The target was L-erythro-3,5-diaminohexanoate dehydrogenase, from bacteria.

Target sequence: MAIGHRYGLHRVLEPPGALPQPAWRLDNDPTKRFASELVLDVERLNVDAASFRQILGEVGADEAAVAARIAAIVAERGKLHNPVTGSGGMLIGRVREIGPAHPATGQLAPGDRVATLVSLTLTPLHLRRIRRVHLASGQVEAEGTAILFASGVWARLPDDVPERVALAVLDVCGAPALTARLVQPGDTVLVLGAGGKSACQLT

Starting minibinder sequence: HDGDRVYNIYVIIISEDEDDIVTVNVIPFRVIEDEDGNLTILTRIERFRIDIDELGISREELDRRIRRFIRRSIREFERELQ

Structure prediction before any mutation:
Amino acid sequence: MAIGHRYGLHRVLEPPGALPQPAWRLDNDPTKRFASELVLDVERLNVDAASFRQILGEVGADEAAVAARIAAIVAERGKLHNPVTGSGGMLIGRVREIGPAHPATGQLAPGDRVATLVSLTLTPLHLRRIRRVHLASGQVEAEGTAILFASGVWARLPDDVPERVALAVLDVCGAPALTARLVQPGDTVLVLGAGGKSACQLT
Amino acid sequence: HDGDRVYNIYVIIISEDEDDIVTVNVIPFRVIEDEDGNLTILTRIERFRIDIDELGISREELDRRIRRFIRRSIREFERELQ
Repeated sequence: MAIGHRYGLHRVLEPPGALPQPAWRLDNDPTKRFASELVLDVERLNVDAASFRQILGEVGADEAAVAARIAAIVAERGKLHNPVTGSGGMLIGRVREIGPAHPATGQLAPGDRVATLVSLTLTPLHLRRIRRVHLASGQVEAEGTAILFASGVWARLPDDVPERVALAVLDVCGAPALTARLVQPGDTVLVLGAGGKSACQLT
Repeated sequence: HDGDRVYNIYVIIISEDEDDIVTVNVIPFRVIEDEDGNLTILTRIERFRIDIDELGISREELDRRIRRFIRRSIREFERELQ
């Protein structure tokens, strides 16, 4: 099994040698495995507000039309990176596989629910199905595979917080005024539910 | 308001820079979900900084101080919302 690059250079298709975020197209093949990758089963996307507004303006406030546009972007680019706005979003998924060289080894287990704290514009994404598009919130219930590189920041989610609420909270944390100062590669990020778990040894 | 659901969620970000300064950000959120699913989000930020080398503390003692700060921040946020 090849290790892959910490920043995901091994998934860049177009142009060769670019970093994943500025790249036009990523290799999102869900059957490829690299030792440095965290593989997630996608459950919910949070589309960036500017991107979602642009899509609504392009195709109208119609759930099926919006879903088709999102699927088309992902199919062409291998990631959810809106070519008009240049913005993406974030996602929640469940751990499918943890590469033995990924930093989450020993910290996550298959089935754990996690949020990605890096932009969807740098995240390889393969969508099998979009189940729902919530037009008011820009959240998308979906099935597929996402890849979190070794450089990617993640947070394990508590079982007692619904995904829609967790995404809304983390989107506020990712606001430009907060993001530049709070989450960097190498940071540890924890999300605690109501009352804070006494078993969480970070508290 | 009757019928609303309330969630208290704490996002904790722990960073260590190249100068061995540890920064802990505790970002408490109170989320109020109405019957239509609309969310109102109340938040603020609490920050704690510690220089491990300057204080000469062990990693175990650092962990204890981080936990105490997190618990205090949570208590204070919940008290302010009553």

All structures and binding effects described here were predicted by computation, and none was measured.

## Design 1: D20G

The D20G variant was predicted to bind about as strongly as the template, meaning the best design so far, here the starting sequence. Neither aspartate nor glycine at this position in the binder's second strand made lasting contact with the target. New backbone hydrogen bonds from binder D4 and V6 to target A199 and K197 brought no evident benefit, and the template stood.

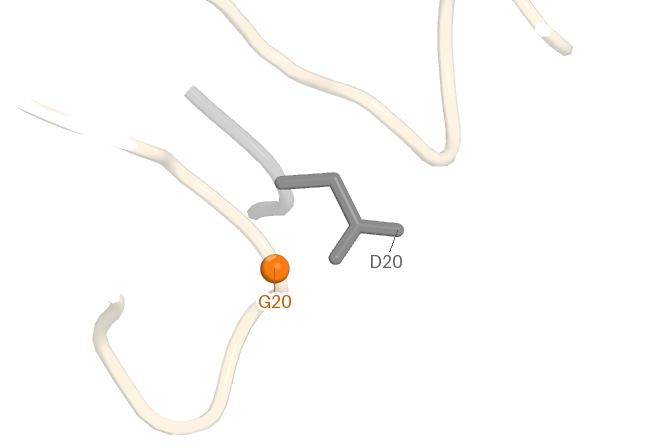
D20G, with the old side chain gray and the new orange; target residues, blue in other close-ups, are too distant to appear. Dashes in these pictures mark polar contacts in a single prediction; the text counts only contacts that most of the models share.

## Design 2: I21V+R75E

I21V+R75E was judged neutral for predicted binding and was not kept. Binder positions 21, in the second strand, and 75, in the helix, engaged the target neither before nor after, which may explain why even a charge reversal mattered little.

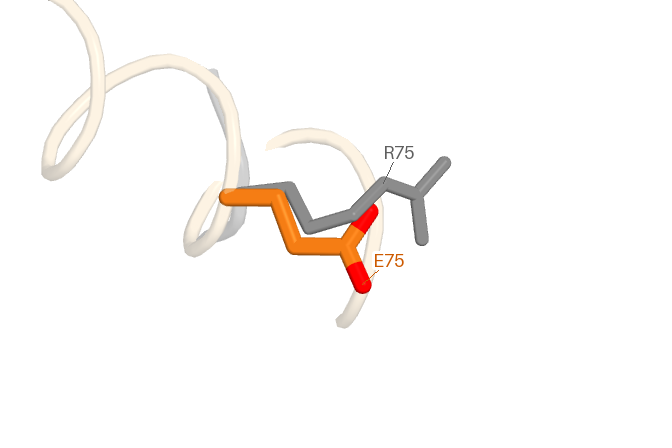
R75E, with no target residue near enough to be drawn.

## Design 3: R5M+R67K

R5M+R67K registered no clear change in predicted affinity, so the template remained. In the binder's first strand, M5 settled against target G196, K197 and S198, and its neighbours gained backbone hydrogen bonds. In the helix, K67 lost arginine's contacts with target L202 and T203. A gain and a loss may have cancelled.

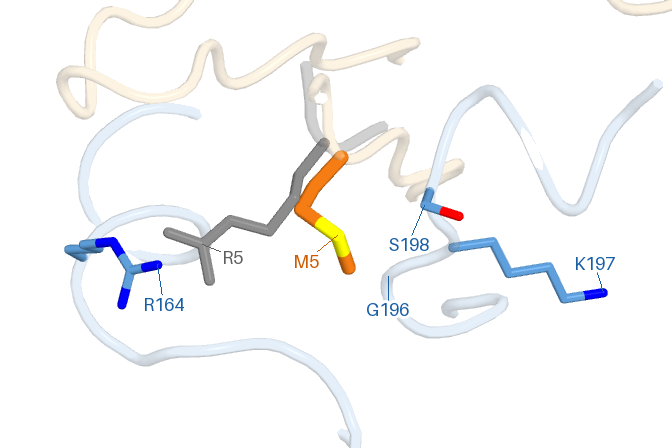
R5M with target R164, G196, K197 and S198.

## Design 4: F29N+R75D

When F29N+R75D was introduced, the modelled complex was tighter, and this design became the template. In the binder's second strand, F29 had covered target V169, V172 and C173, whereas the smaller N29 touched only V169, which binder I41 now also reached. Binder position 75 remained out of steady contact. These changes did not readily explain the gain, and neither mutation could be credited alone.

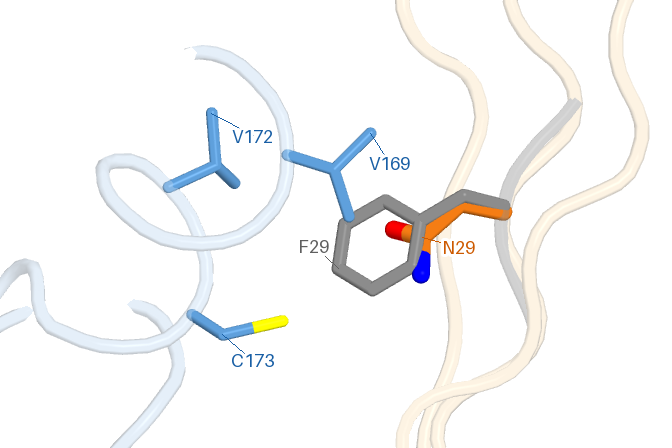
F29N with target V169, V172 and C173.

## Design 5: G3D+D63N

Against the new template, G3D+D63N was computed to bind about equally well and was set aside. Binder loop position 3 stayed free of the target. In the helix, D63 had grazed target T203, while the uncharged N63 rested on target L202, without apparent advantage.

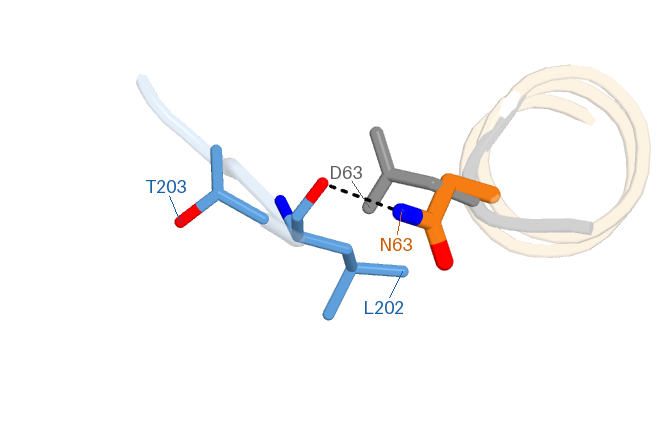
D63N with target L202 and T203.

## Design 6: R5Q+I14S

The R5Q+I14S mutant looked like a large step backward in predicted binding and was dropped. No reliable bound arrangement emerged. In the template's first strand, R5 lay near the like-charged target R164, and I14 made a backbone hydrogen bond with target T188. Removing a repulsion should do little harm, so serine may have unsettled a strand that β-branched isoleucine supported, although the mutations were not tested separately.

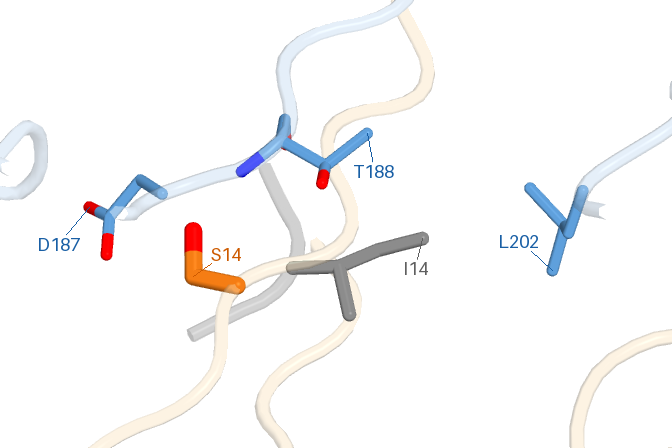
I14S laid onto the template's pose, with target D187, T188 and L202.

## Design 7: R67I+E78A

The R67I+E78A variant was predicted to bind less strongly than the template, which was retained. In the binder's helix, R67 had leaned on target L202 and E78 had brushed target K197. Neither replacement held a contact, suggesting that the shorter side chains lacked the reach.

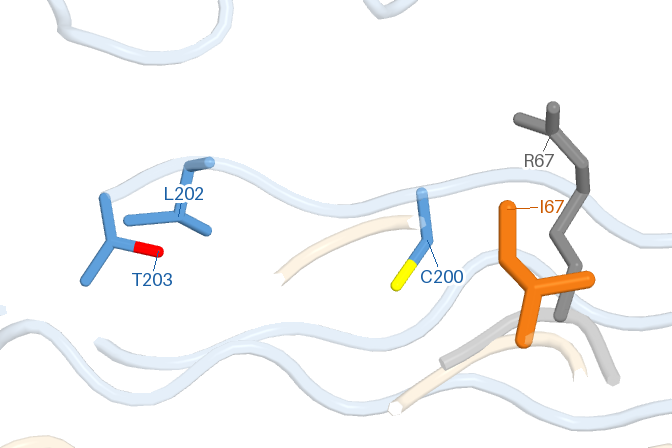
R67I with target C200, L202 and T203.

## Design 8: R71W

R71W was a winner for predicted binding and joined the template. Arginine at this binder helix position had donated a hydrogen bond to the backbone of target K197; tryptophan instead lay against K197 and C200. Binder I74 and D75 also gained packing on target G196 and K197, respectively. The broad indole ring probably suited the cysteine and the lysine's hydrocarbon stem, helping to seat the helix.

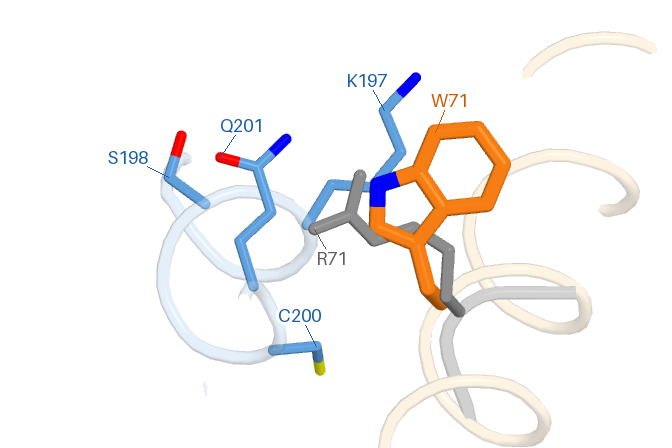
R71W with target K197, S198, C200 and Q201.

## Design 9: R67M+E78D

R67M+E78D registered a predicted loss of affinity and was discarded. Binder M67 gave up the contact with target L202, and D78, one methylene shorter than glutamate, lost the salt bridge to target K197. Packing by binder I70, I74 and D75 also disappeared, as though the helix had loosened.

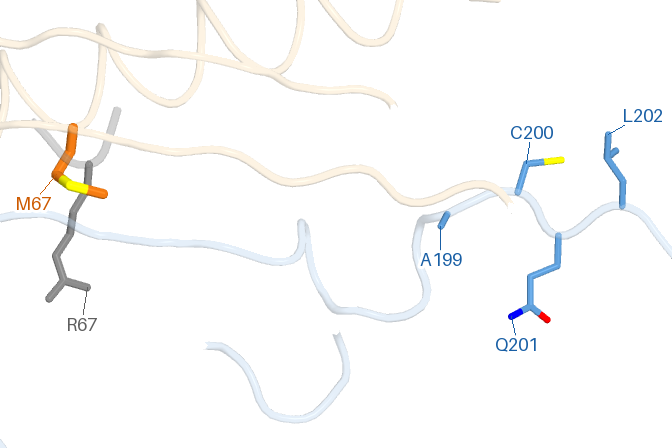
R67M with target A199, C200, Q201 and L202.

## Design 10: V11M

With V11M introduced, the modelled complex was weaker, and valine was kept. In the binder's first strand, V11 had fitted against target L170 and C173. Methionine retained L170 but exchanged C173 for V189, and binder Y7 lost a hydrogen bond to target R164. Both side chains are hydrophobic, so the preference probably reflected valine's compact, strand-favoring shape.

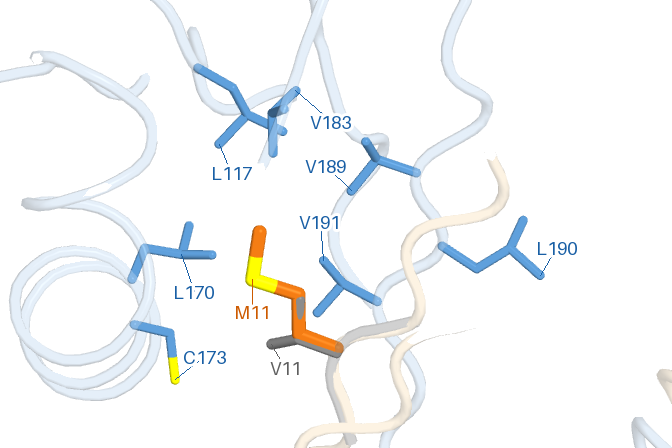
V11M among target residues including L170, C173 and V189.

## Design 11: V11Y+I74E

Compared with the template, V11Y+I74E was computed to bind far worse and was rejected. The binder could not be placed with confidence. Tyrosine may have crowded valine's site at target L170 and C173, while glutamate put a charge where binder I74 had packed against target G196 and K197. Either or both could have been responsible.

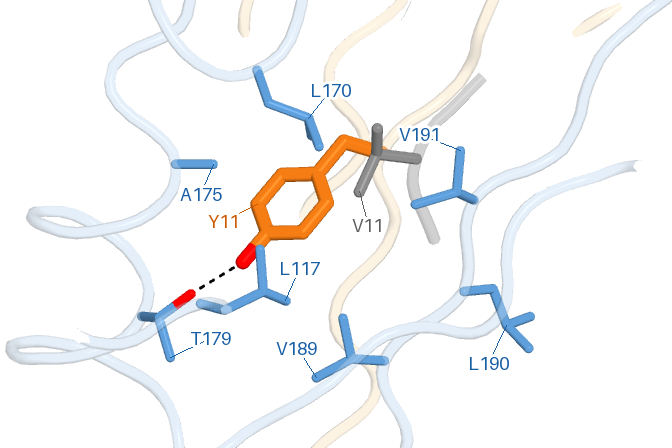
V11Y among target residues including L170, A175, T179 and V189.

## Design 12: R30H+T43R

The R30H+T43R mutant looked like an improvement in predicted binding and became the template. In the binder's third strand, T43 had touched target L178; R43 lay against target V172 instead, presumably through its long aliphatic stem. Binder position 30 had no lasting contact in either form, and binder D75 lost its packing on target K197. R43 was the likelier contributor, but was never tried alone.

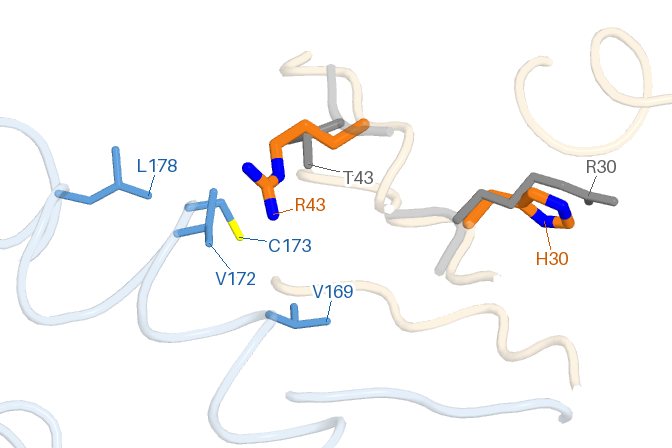
R30H+T43R with target V169, V172, C173 and L178.

## Design 13: R67M+D75N

The R67M+D75N variant was predicted to bind less strongly than the template and was not adopted. Binder M67 left target L202 and only skimmed target C200, while neutral N75 lost the salt bridge that D75 made with target K197. Binder I70 and I74 lost packing too, again suggesting a less securely seated helix.

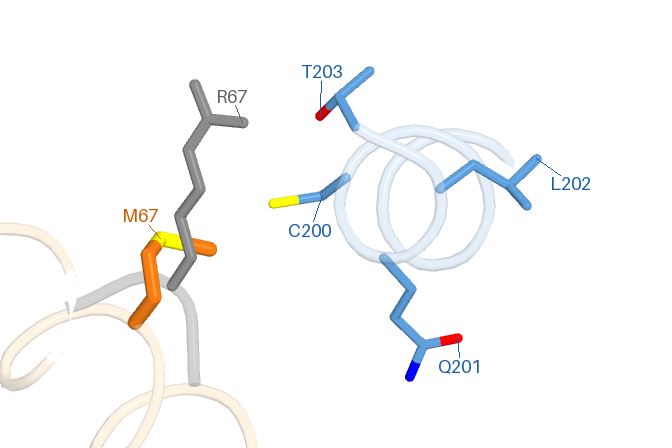
R67M with target C200, Q201, L202 and T203.

## Design 14: I13V

I13V counted as neutral for predicted binding, and the template was unchanged. In the binder's first strand, valine kept isoleucine's contacts with target V183, D187 and V189 but no longer reached L182. That contact seemed dispensable when a β-branched hydrophobic residue remained.

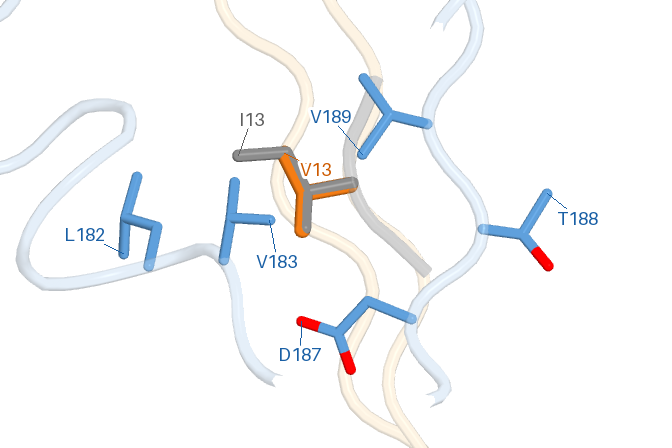
I13V with target L182, V183, D187, T188 and V189.

## Design 15: E60R+W71R

E60R+W71R registered a drop in predicted affinity and was not carried forward. Binder position 60 made no steady contact either way. The restored R71 lost tryptophan's hold on target K197 and C200, and packing by binder V31, I70 and I74 also fell away. This agreed with the earlier effect of R71W alone.

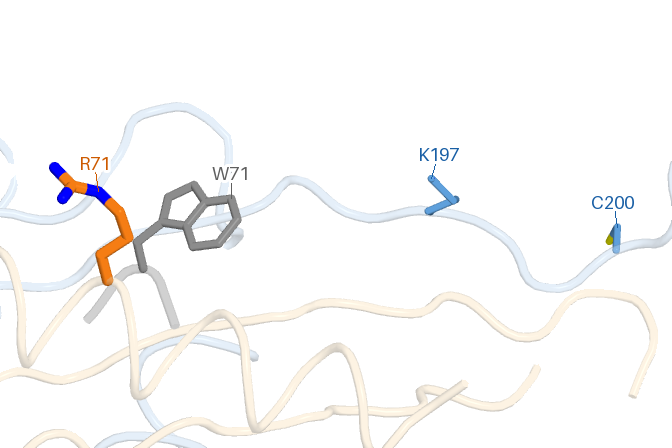
W71R with target K197 and C200.

## Design 16: I13L+S15K

When I13L+S15K was introduced, the modelled complex was weaker, so the template stayed. Binder L13 kept target L182 and V189 but lost V183 and D187. Binder K15 replaced serine's hydrogen bond to target D187 with a salt bridge and also bonded to the backbone of L182. The added polar contacts did not rescue the design; leucine's different branching may have fitted poorly, though lysine could also have carried a cost.

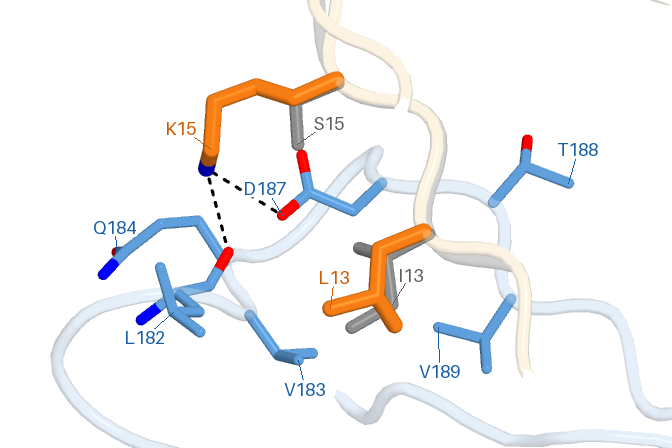
I13L+S15K with target L182, V183, Q184, D187, T188 and V189.

## Design 17: Y7W+I14H

Relative to the template, Y7W+I14H was computed to bind worse and was left out. Binder W7 still rested on target P162 and V165, and H14 kept the backbone hydrogen bond to target T188. The losses lay in the binder's helix, at R67, W71 and I74, and the local contacts did not explain them.

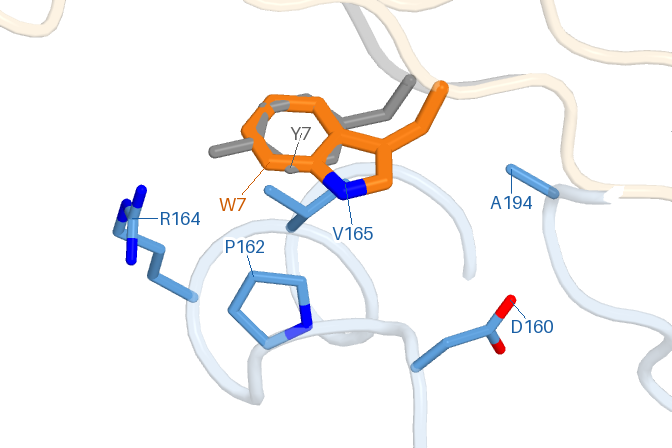
Y7W with target D160, P162, R164, V165 and A194.

## The resulting design

The best design overall was design 12, which carried F29N+R30H+T43R+R71W+R75D. It was predicted to bind far better than the starting sequence, with a confidently modelled interface.

Final sequence: HDGDRVYNIYVIIISEDEDDIVTVNVIPNHVIEDEDGNLTILRRIERFRIDIDELGISREELDRRIRRFIWRSIDEFERELQ

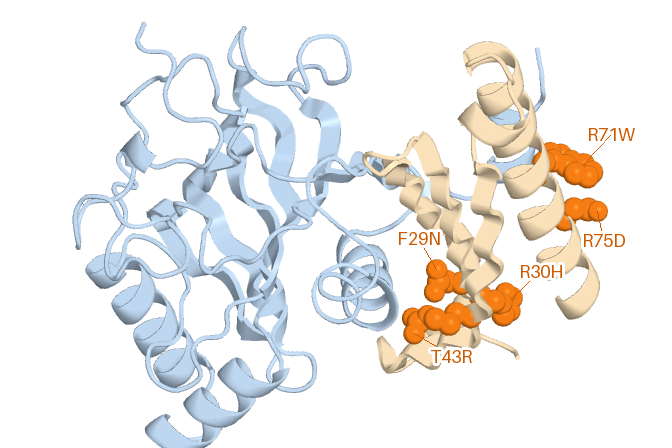
The final complex, with the target pale blue, the binder pale orange and side chains that differ from the start as orange spheres.

## What the target favored

The predictions favored a first strand paired through the backbones of binder Y10, I12 and I14 with target L192, L190 and T188. Along it, binder Y7 and I9 covered nonpolar target residues, and S15 hydrogen-bonded to target D187. Compact, β-branched side chains appeared to suit this strand: valine at 11, isoleucine or valine at 13, and probably isoleucine at 14. Elsewhere in the binder's sheet, N29, V31, I41 and R43 met target V165, A168, V169 and V172, while E33 paired with target R164.

On the binder's helix, the clearest preference was for tryptophan at 71, against target K197 and C200. Around it, the best model placed hydrophobic I70 and I74, acidic D75 and E78 bridging to target K197, and the long R67 reaching target L202.

The predictions argued against larger side chains at binder position 11. On the less certain evidence of paired mutations, they also disfavored serine or histidine at 14, leucine at 13 together with lysine at 15, isoleucine or methionine at 67, glutamate at 74, and losing either salt bridge to target K197.